# Reading a binder interface: an acidic loop beside a greasy patch

## The surface being covered

The binder covers a patch where negatively charged loops lie beside exposed greasy side chains. The patch belongs to a metal-binding protein from Actinomycetota; the sequence shown may be one domain of it. The binder is a minibinder of 84 residues, and its first helix makes most of the contact. Structures and outcomes alike are computed here by a structure prediction model; none is measured.

Target sequence: MRPIDVRDLLEHPGSSKTVRVEEPVPGLSTELVEVPQDAPLEGDLTLESVIEGIYVTGAVSGRMALRCARCLKDFERDFDVRMQEMFVREPGPEDDYILESDLQLDPEPMVRDAVVLDMPFSPLCTPECLGLCERCGGDRNLGECTCTERVDPRWAGLEGFTEEP

Starting binder sequence: DEELDRLERIVRRLLRQYRIAKILAKQKGMSDEEIDMVLFKYMYELFEELRLDDEKIEIIREMYYSGFDVDRDLFEEFFESFLQ

Predicted structure:
Amino acid sequence: MRPIDVRDLLEHPGSSKTVRVEEPVPGLSTELVEVPQDAPLEGDLTLESVIEGIYVTGAVSGRMALRCARCLKDFERDFDVRMQEMFVREPGPEDDYILESDLQLDPEPMVRDAVVLDMPFSPLCTPECLGLCERCGGDRNLGECTCTERVDPRWAGLEGFTEEP
Amino acid sequence: DEELDRLERIVRRLLRQYRIAKILAKQKGMSDEEIDMVLFKYMYELFEELRLDDEKIEIIREMYYSGFDVDRDLFEEFFESFLQ
């Protein structure tokens, strides 16, 4: 993403401006979720000059590719991610976003963090997904499981059953 | 490992949002109650979007209490109401 010149905001405390985002951001992935690197994010960021630095609010939207955590089917979803963060001039040890000395604000780390940290940990293709059978790997949503019962012979005579839902 | 790193980053985000809320409150004259409500709404929406199960929420709770000097009363109330 292009850095944003904020000298005008810093010279006028309390002023604000809005900047359009229409470009791809690299590194938008987890193990099961990815925003394709050639897919642009779209949205608006509002930058406000405050005593501590620049307060940034806004939202970006895009499309992500996901893999279902239960059945491993690939699917896609639209997403919207909201952000509110402070870019500080004098960072402390817990500050993640820093206003650079050349008065250029780089929004890319903030946008990347917001998108990646809001990605689902266990995406599901549908809330009712039954997943794959742990023994045969068949998709239980499609009736592809060939297993009929537990195969551990130590339990064959005890008849411990898993209850139906 | 990668999952624990992500959970830690979520906790860091919560701490940043708390600090930001306090900064804006001073500048806008918000009451402590109004600040708490803004933070609770943000945290609730975030946990809903992440689809966290109770195990991950408990891990975040443990990280919060073991590694961070934050308002325990505020976060305890949130975790109890969310984990019901």

On the target, E94, D95 and D96 form an acidic loop, with E52 and E85 adding more negative charge nearby. Y55 and M86 offer greasy surface beside them. Further along, a helix containing D113, L117 and D118 leads into a loop with M119 and F121. Each mutant below is compared with the current lead, which at first is the starting binder.

## The loop after helix 2 and the middle of helix 1

What happens when R51, in the binder's loop after helix 2, becomes a large aromatic residue through R51W? Predicted binding is reduced, and the current lead stays. R51 only grazes the target's P120, and the model finds no clear placement for the mutant. With so little contact to lose, the contacts don't explain the result.

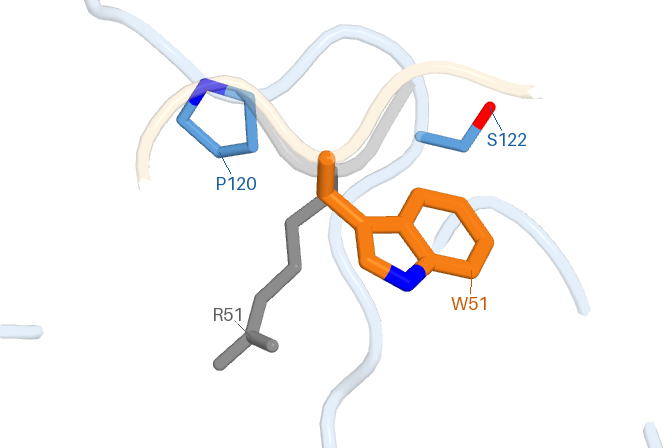
R51W in the binder, with the old side chain in gray, the new one in orange and target residues P120 and S122 in blue, the mutant being laid onto the earlier design's pose. Throughout, dashed lines are the polar contacts of just the one model drawn; the description keeps to bonds found in a majority of the models.

How does helix 1 respond to I20L + I23M, combined with L52R in the loop? Predicted binding is reduced, so these changes are not kept. In the lead, I20 sits against the target's Y55, E85 and M86, I23 against E52 and M86, and L52 against F121. The mutant has no reliable pose to compare. Placing a charged arginine where leucine met the aromatic F121 may contribute, but the three changes can't be separated.

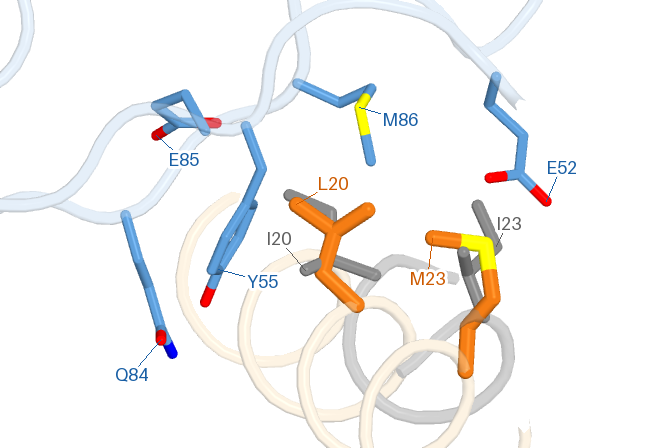
I20L and I23M in helix 1, near target residues Y55, E85 and M86.

## The charged face of helix 1

What if R13 and L24 in helix 1 and E49 in helix 2 change together, as R13E + L24K + E49P? Predicted binding is greatly reduced, and the lead stands. R13 hydrogen-bonds to the backbone of the target's D113, packs on L117 and pairs with D118, while L24 rests on Y55. E49 lies near D118, a like charge. The model gives no dependable position for the new side chains. One likely factor is that R13E swaps an attraction to D118 for a repulsion, though the other changes may matter too.

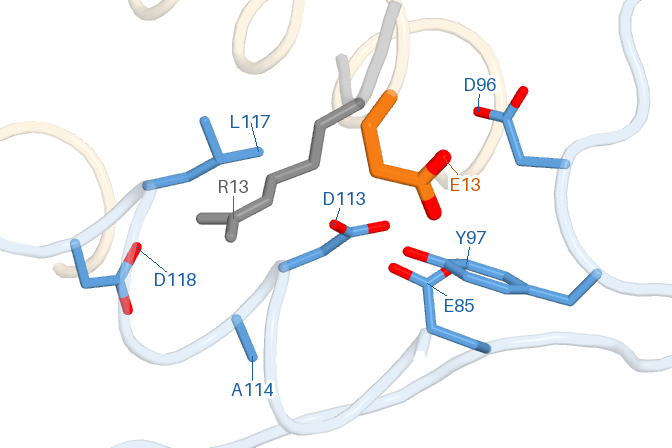
R13E, laid onto the earlier design's pose, near target residues D113, L117 and D118.

Now take R19A + Q27E in helix 1, plus L52A in the loop: how does this mutant fare? Predicted binding is greatly reduced, and none of the three is carried forward. R19 forms a salt bridge with the target's E94 and also bonds to its backbone; Q27 lies loosely beside V50, I51 and E52; L52 packs on F121. No trustworthy arrangement emerges for the mutant. Alanine can't supply R19's positive charge, which probably hurts, but the shares of the three changes remain unknown.

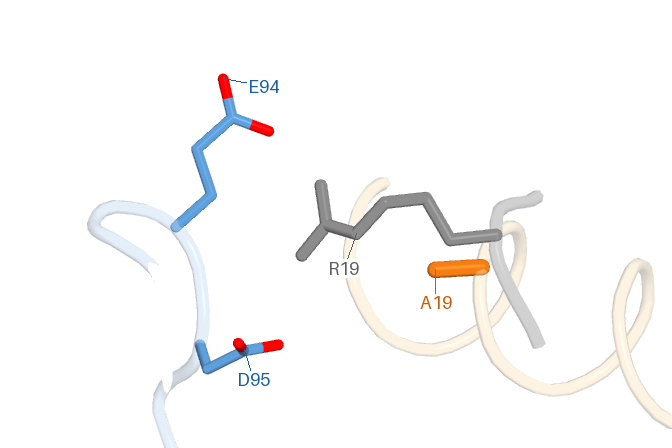
R19A, laid onto the earlier design's pose, near target residues E94 and D95.

Can a greasy side chain serve at the same place, with R19I as the only change? Predicted binding is greatly reduced, and the lead keeps its arginine. Because this change stands alone, the drop belongs to position 19. Isoleucine has bulk but no charge, so the likely loss is the attraction to the target's E94. The mutant's own contacts can't be read with confidence.

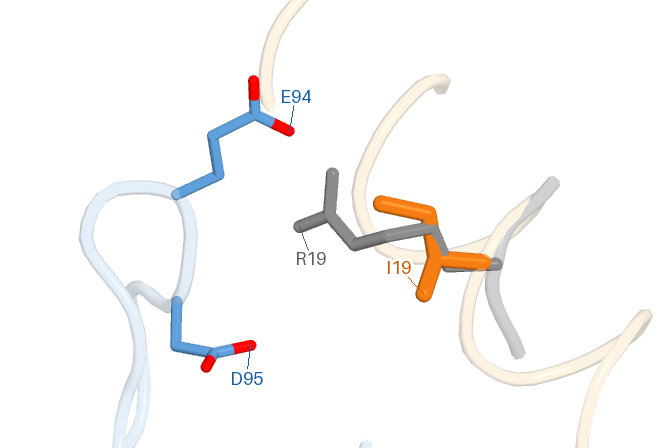
R19I, laid onto the earlier design's pose, near target residues E94 and D95.

What do three changes along helix 1, R6P + R16E + I20V, do together? Predicted binding is greatly reduced, and the lead is unchanged. R6 bonds to the backbone of the target's V116 and M119 and packs on F121; R16 pairs with E85 and D96; I20 packs on Y55, E85 and M86. The model can't settle how the mutant sits. R16E probably turns attraction into repulsion, yet proline within a helix is also a risk, and the trial doesn't divide the blame.

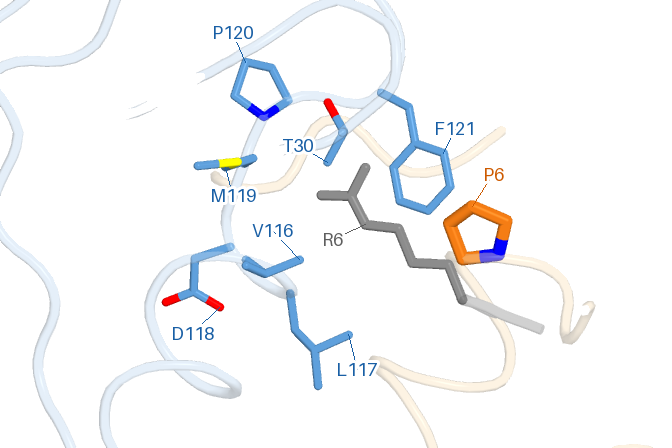
R6P, laid onto the earlier design's pose, near target residues V116, M119 and F121.

How does position 6 take a negative charge, in R6E paired with Y42F in helix 2? Predicted binding is greatly reduced, so both changes are dropped. The lead's R6 holds the backbone of the target's V116 and M119, whereas Y42 only brushes Q84. No firm pose shows what replaces these contacts. An added negative charge may suit this acid-rich surface poorly, but Y42F can't be ruled out as a contributor.

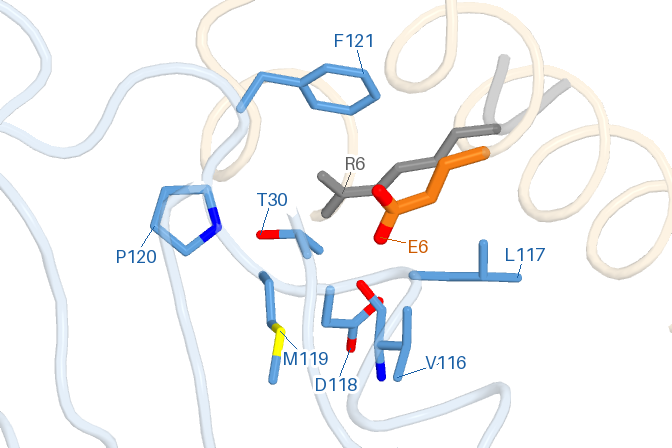
R6E, laid onto the earlier design's pose, near target residues V116, M119 and F121.

Can lysine stand in for arginine at position 13, in R13K + I20V? Predicted binding is reduced, and the lead remains. R13 pairs with the target's D118, packs on L117 and bonds to the backbone of D113, while I20 covers Y55, E85 and M86. The mutant's placement is too uncertain to show which contacts survive. Lysine keeps the positive charge, so charge alone doesn't account for the drop; I20V, which trims a greasy side chain, may share in it.

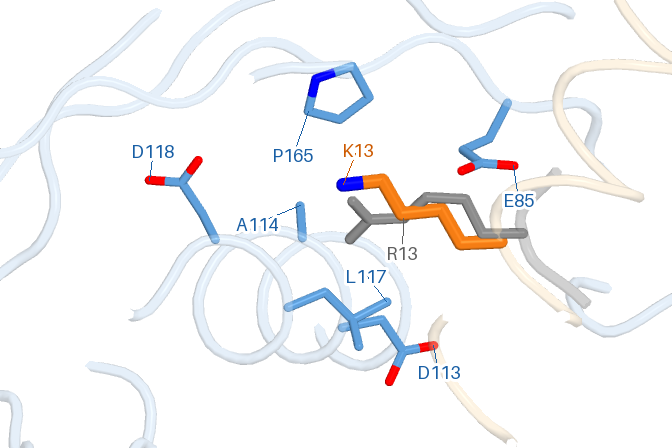
R13K in helix 1, near target residues D113, L117 and D118.

What about an aromatic ring facing the acidic loop, in R19F + I20V + L52A? Predicted binding is greatly reduced, and the lead holds. The starting contacts are R19 with the target's E94, I20 with Y55, E85 and M86, and L52 with F121. Nothing reliable can be read from the mutant's pose. Phenylalanine is large but uncharged, so a lost attraction to E94 is a plausible part of the answer, alongside two trimmed greasy side chains.

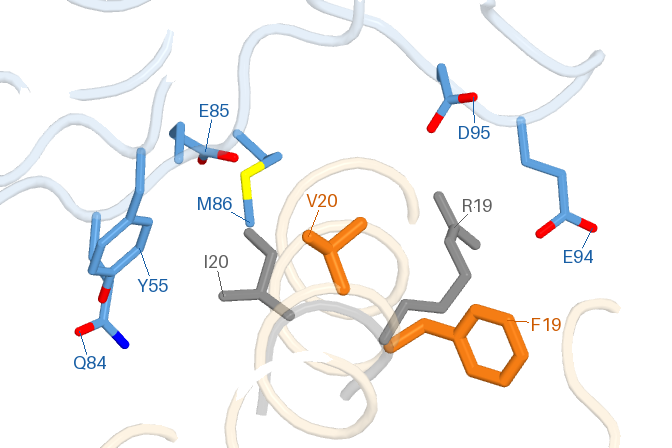
I20V and R19F, laid onto the earlier design's pose, near target residues Y55, E85, M86 and E94.

## Facing the acidic loop

And if lysine takes position 19, through R19K alone? Predicted binding is improved, and this mutant becomes the current lead. R19 paired with the target's E94 and bonded to its backbone; K19 gives up that backbone bond but pairs with both E94 and D95. Elsewhere, R12 gains a bond to the backbone of P93 and Q17 loses one to E85. The retained positive charge likely matters, though it doesn't by itself say why lysine outdoes arginine.

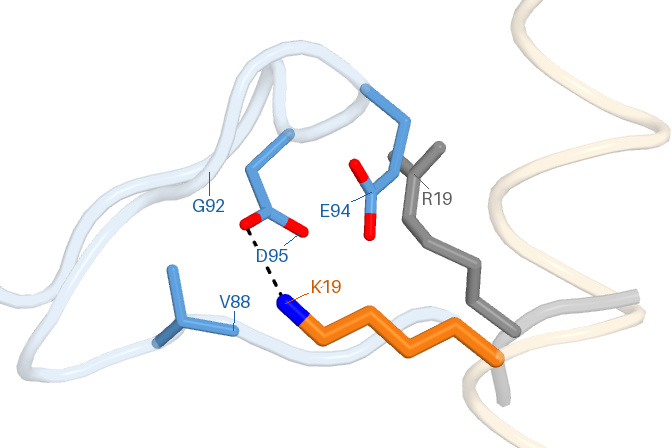
R19K in helix 1, near target residues E94 and D95.

What if two neighbors on this face both lose their charge, in R16L + K19F? Predicted binding is greatly reduced, so R16 and K19 both stay. In the lead, R16 pairs with the target's E85 and D96, and K19 with E94 and D95. The mutant yields no settled interface. Two uncharged side chains facing four acids probably leave those charges unanswered, though the pair doesn't show which change costs more.

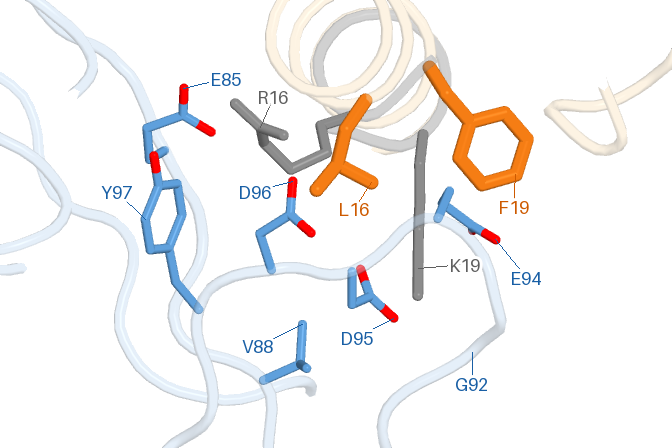
R16L and K19F, laid onto the earlier design's pose, near target residues E85, E94, D95 and D96.

How much of R6 is needed at the start of the helix, if R6A cuts it short? Predicted binding is reduced, and R6 is retained. The arginine bonds to the backbone of the target's V116, L117 and M119 and packs on F121. A6 still touches F121 but makes none of those bonds, and R13 also loses its salt bridge with D118. Alanine is small and nonpolar, which fits the missing contacts.

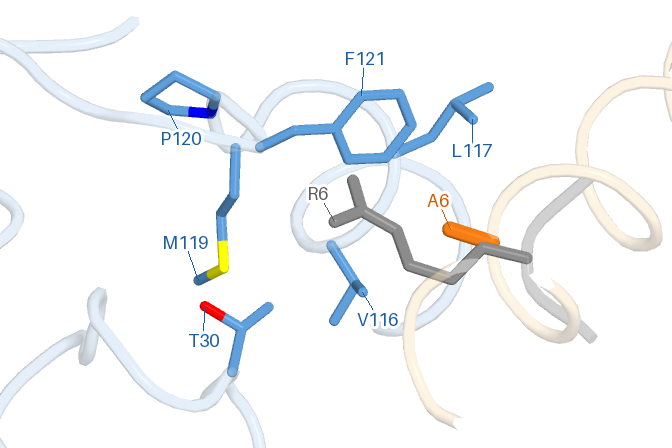
R6A in helix 1, near target residues V116, L117, M119 and F121.

Does histidine work at position 16, in R16H on its own? Predicted binding is greatly reduced, and the lead keeps R16. That arginine pairs with the target's E85 and D96 and packs on D96 and Y97; the mutant's contacts are not resolved. Histidine is shorter and usually mostly uncharged at neutral pH, so it is probably a weak answer to two acids.

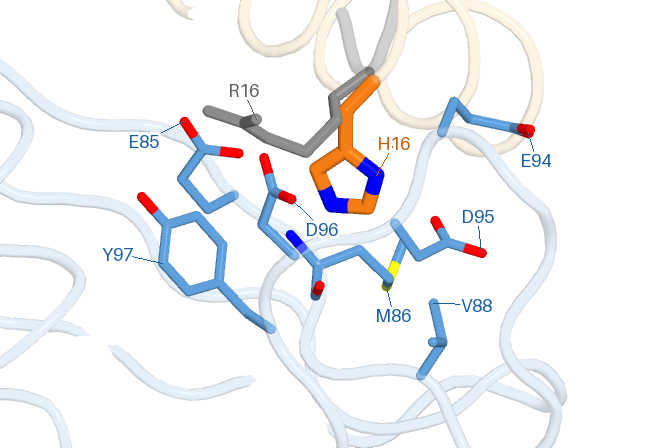
R16H, laid onto the earlier design's pose, near target residues E85, D96 and Y97.

## Both ends of helix 1, and the other helices

What comes of R9G + Q27K, two changes far apart on helix 1? Predicted binding is improved, and both are carried forward. R9 hardly meets the target's D113 and L117, and G9 only grazes L117. Q27 merely brushed V50, while K27 forms a salt bridge with E52. R6 also gains packing on M119. The new charge pairing is a likely help, but R9G may contribute as well.

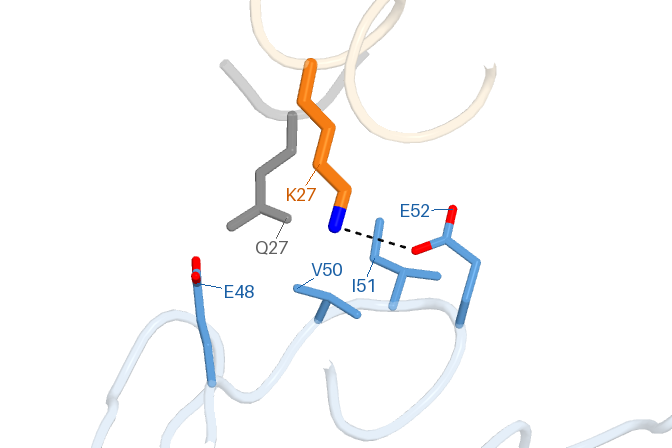
Q27K in helix 1, near target residues V50, I51 and E52.

How do changes beyond helix 1 fare, in L46Y from helix 2 with K56Q and G67R from helix 3? Predicted binding is improved, and the trio joins the lead. L46 scarcely met the target's D118; Y46 bonds to the backbone of L117. K56 packed on F121, and Q56 only skims it, while position 67 has no steady contact before or after. R6 loses its bond to V116 and its packing on M119, and R12 its bond to P93. Tyrosine's polar hydroxyl makes the new bond possible, but the gain can't be assigned to L46Y alone.

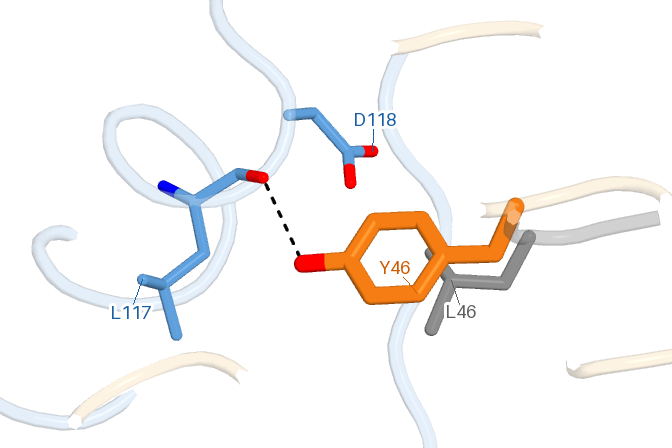
L46Y in helix 2, near target residues L117 and D118.

What if position 6 turns greasy but stays long, in R6L, alongside D53T in the loop and I57V in helix 3? Predicted binding is improved, and all three changes enter the lead. R6 packed on the target's T30 and F121 and bonded to the backbone of M119. L6 loses the bond but keeps the packing. Positions 53 and 57 have no steady contact in either version. Elsewhere, I20 trades Y55 for Q84, L50 forms a backbone-to-backbone bond with F121, and R51 packs on S122. Leucine's greasy bulk suits F121, a plausible but unisolated reason for the gain.

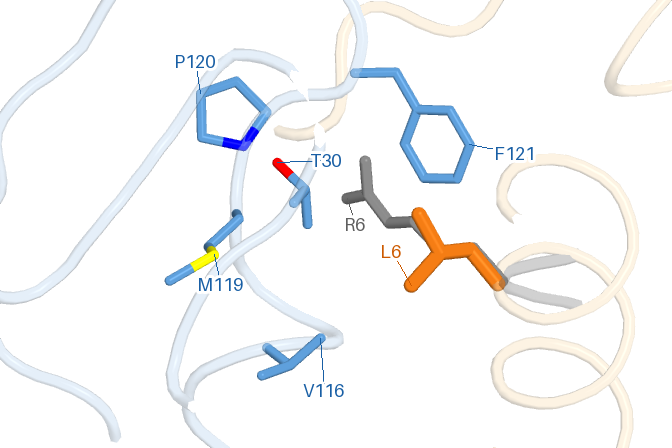
R6L in helix 1, near target residues T30, M119 and F121.

This mutant is the overall best, with predicted binding greatly improved over the starting binder and a confidently modelled interface.

Final binder sequence: DEELDLLEGIVRRLLRQYKIAKILAKKKGMSDEEIDMVLFKYMYEYFEELRLTDEQVEIIREMYYSRFDVDRDLFEEFFESFLQ

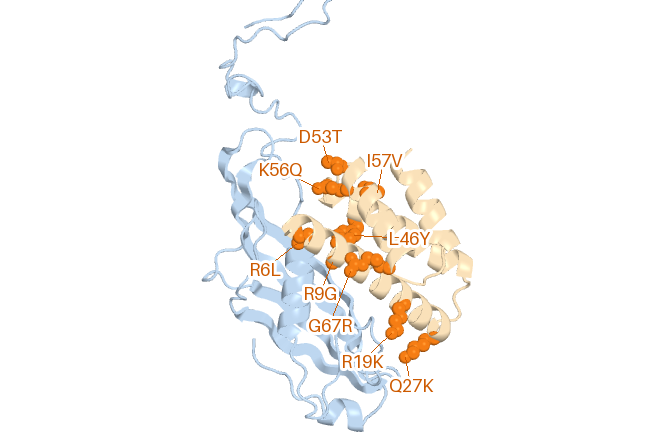
The whole final complex, with the target in pale blue, the binder in pale orange and the side chains that differ from the start as orange spheres.

## What this target wants from a binder

The predictions favor positive charge facing the target's acids. At position 19, lysine does better than arginine, and isoleucine alone costs a great deal. R16 is best left as arginine: histidine alone is greatly disfavored, and mutants containing glutamate or leucine there fare no better. K27 pairs with E52 in the final model, although its arrival coincided with R9G. R13 also looks worth keeping, with less certainty, since it changed only in company.

Around F121, the predictions favor greasy side chains. L7, I10, L50 and L52 all pack there in the final model, and L6 joins them. Position 6 accepts arginine or leucine, whereas alanine alone is worse; the proline and glutamate mutants did badly, but with other changes present. I20 covers Q84, E85 and M86, and every mutant that altered it lost ground, never on its own. Y46 adds a polar contact with the backbone of L117.

What to avoid, then, is uncharged side chains at 16 and 19, negative charge along the face of helix 1 that meets the acids, and trimming of the greasy contacts. The first point rests partly on single changes; the other two are inferred from combinations and remain tentative.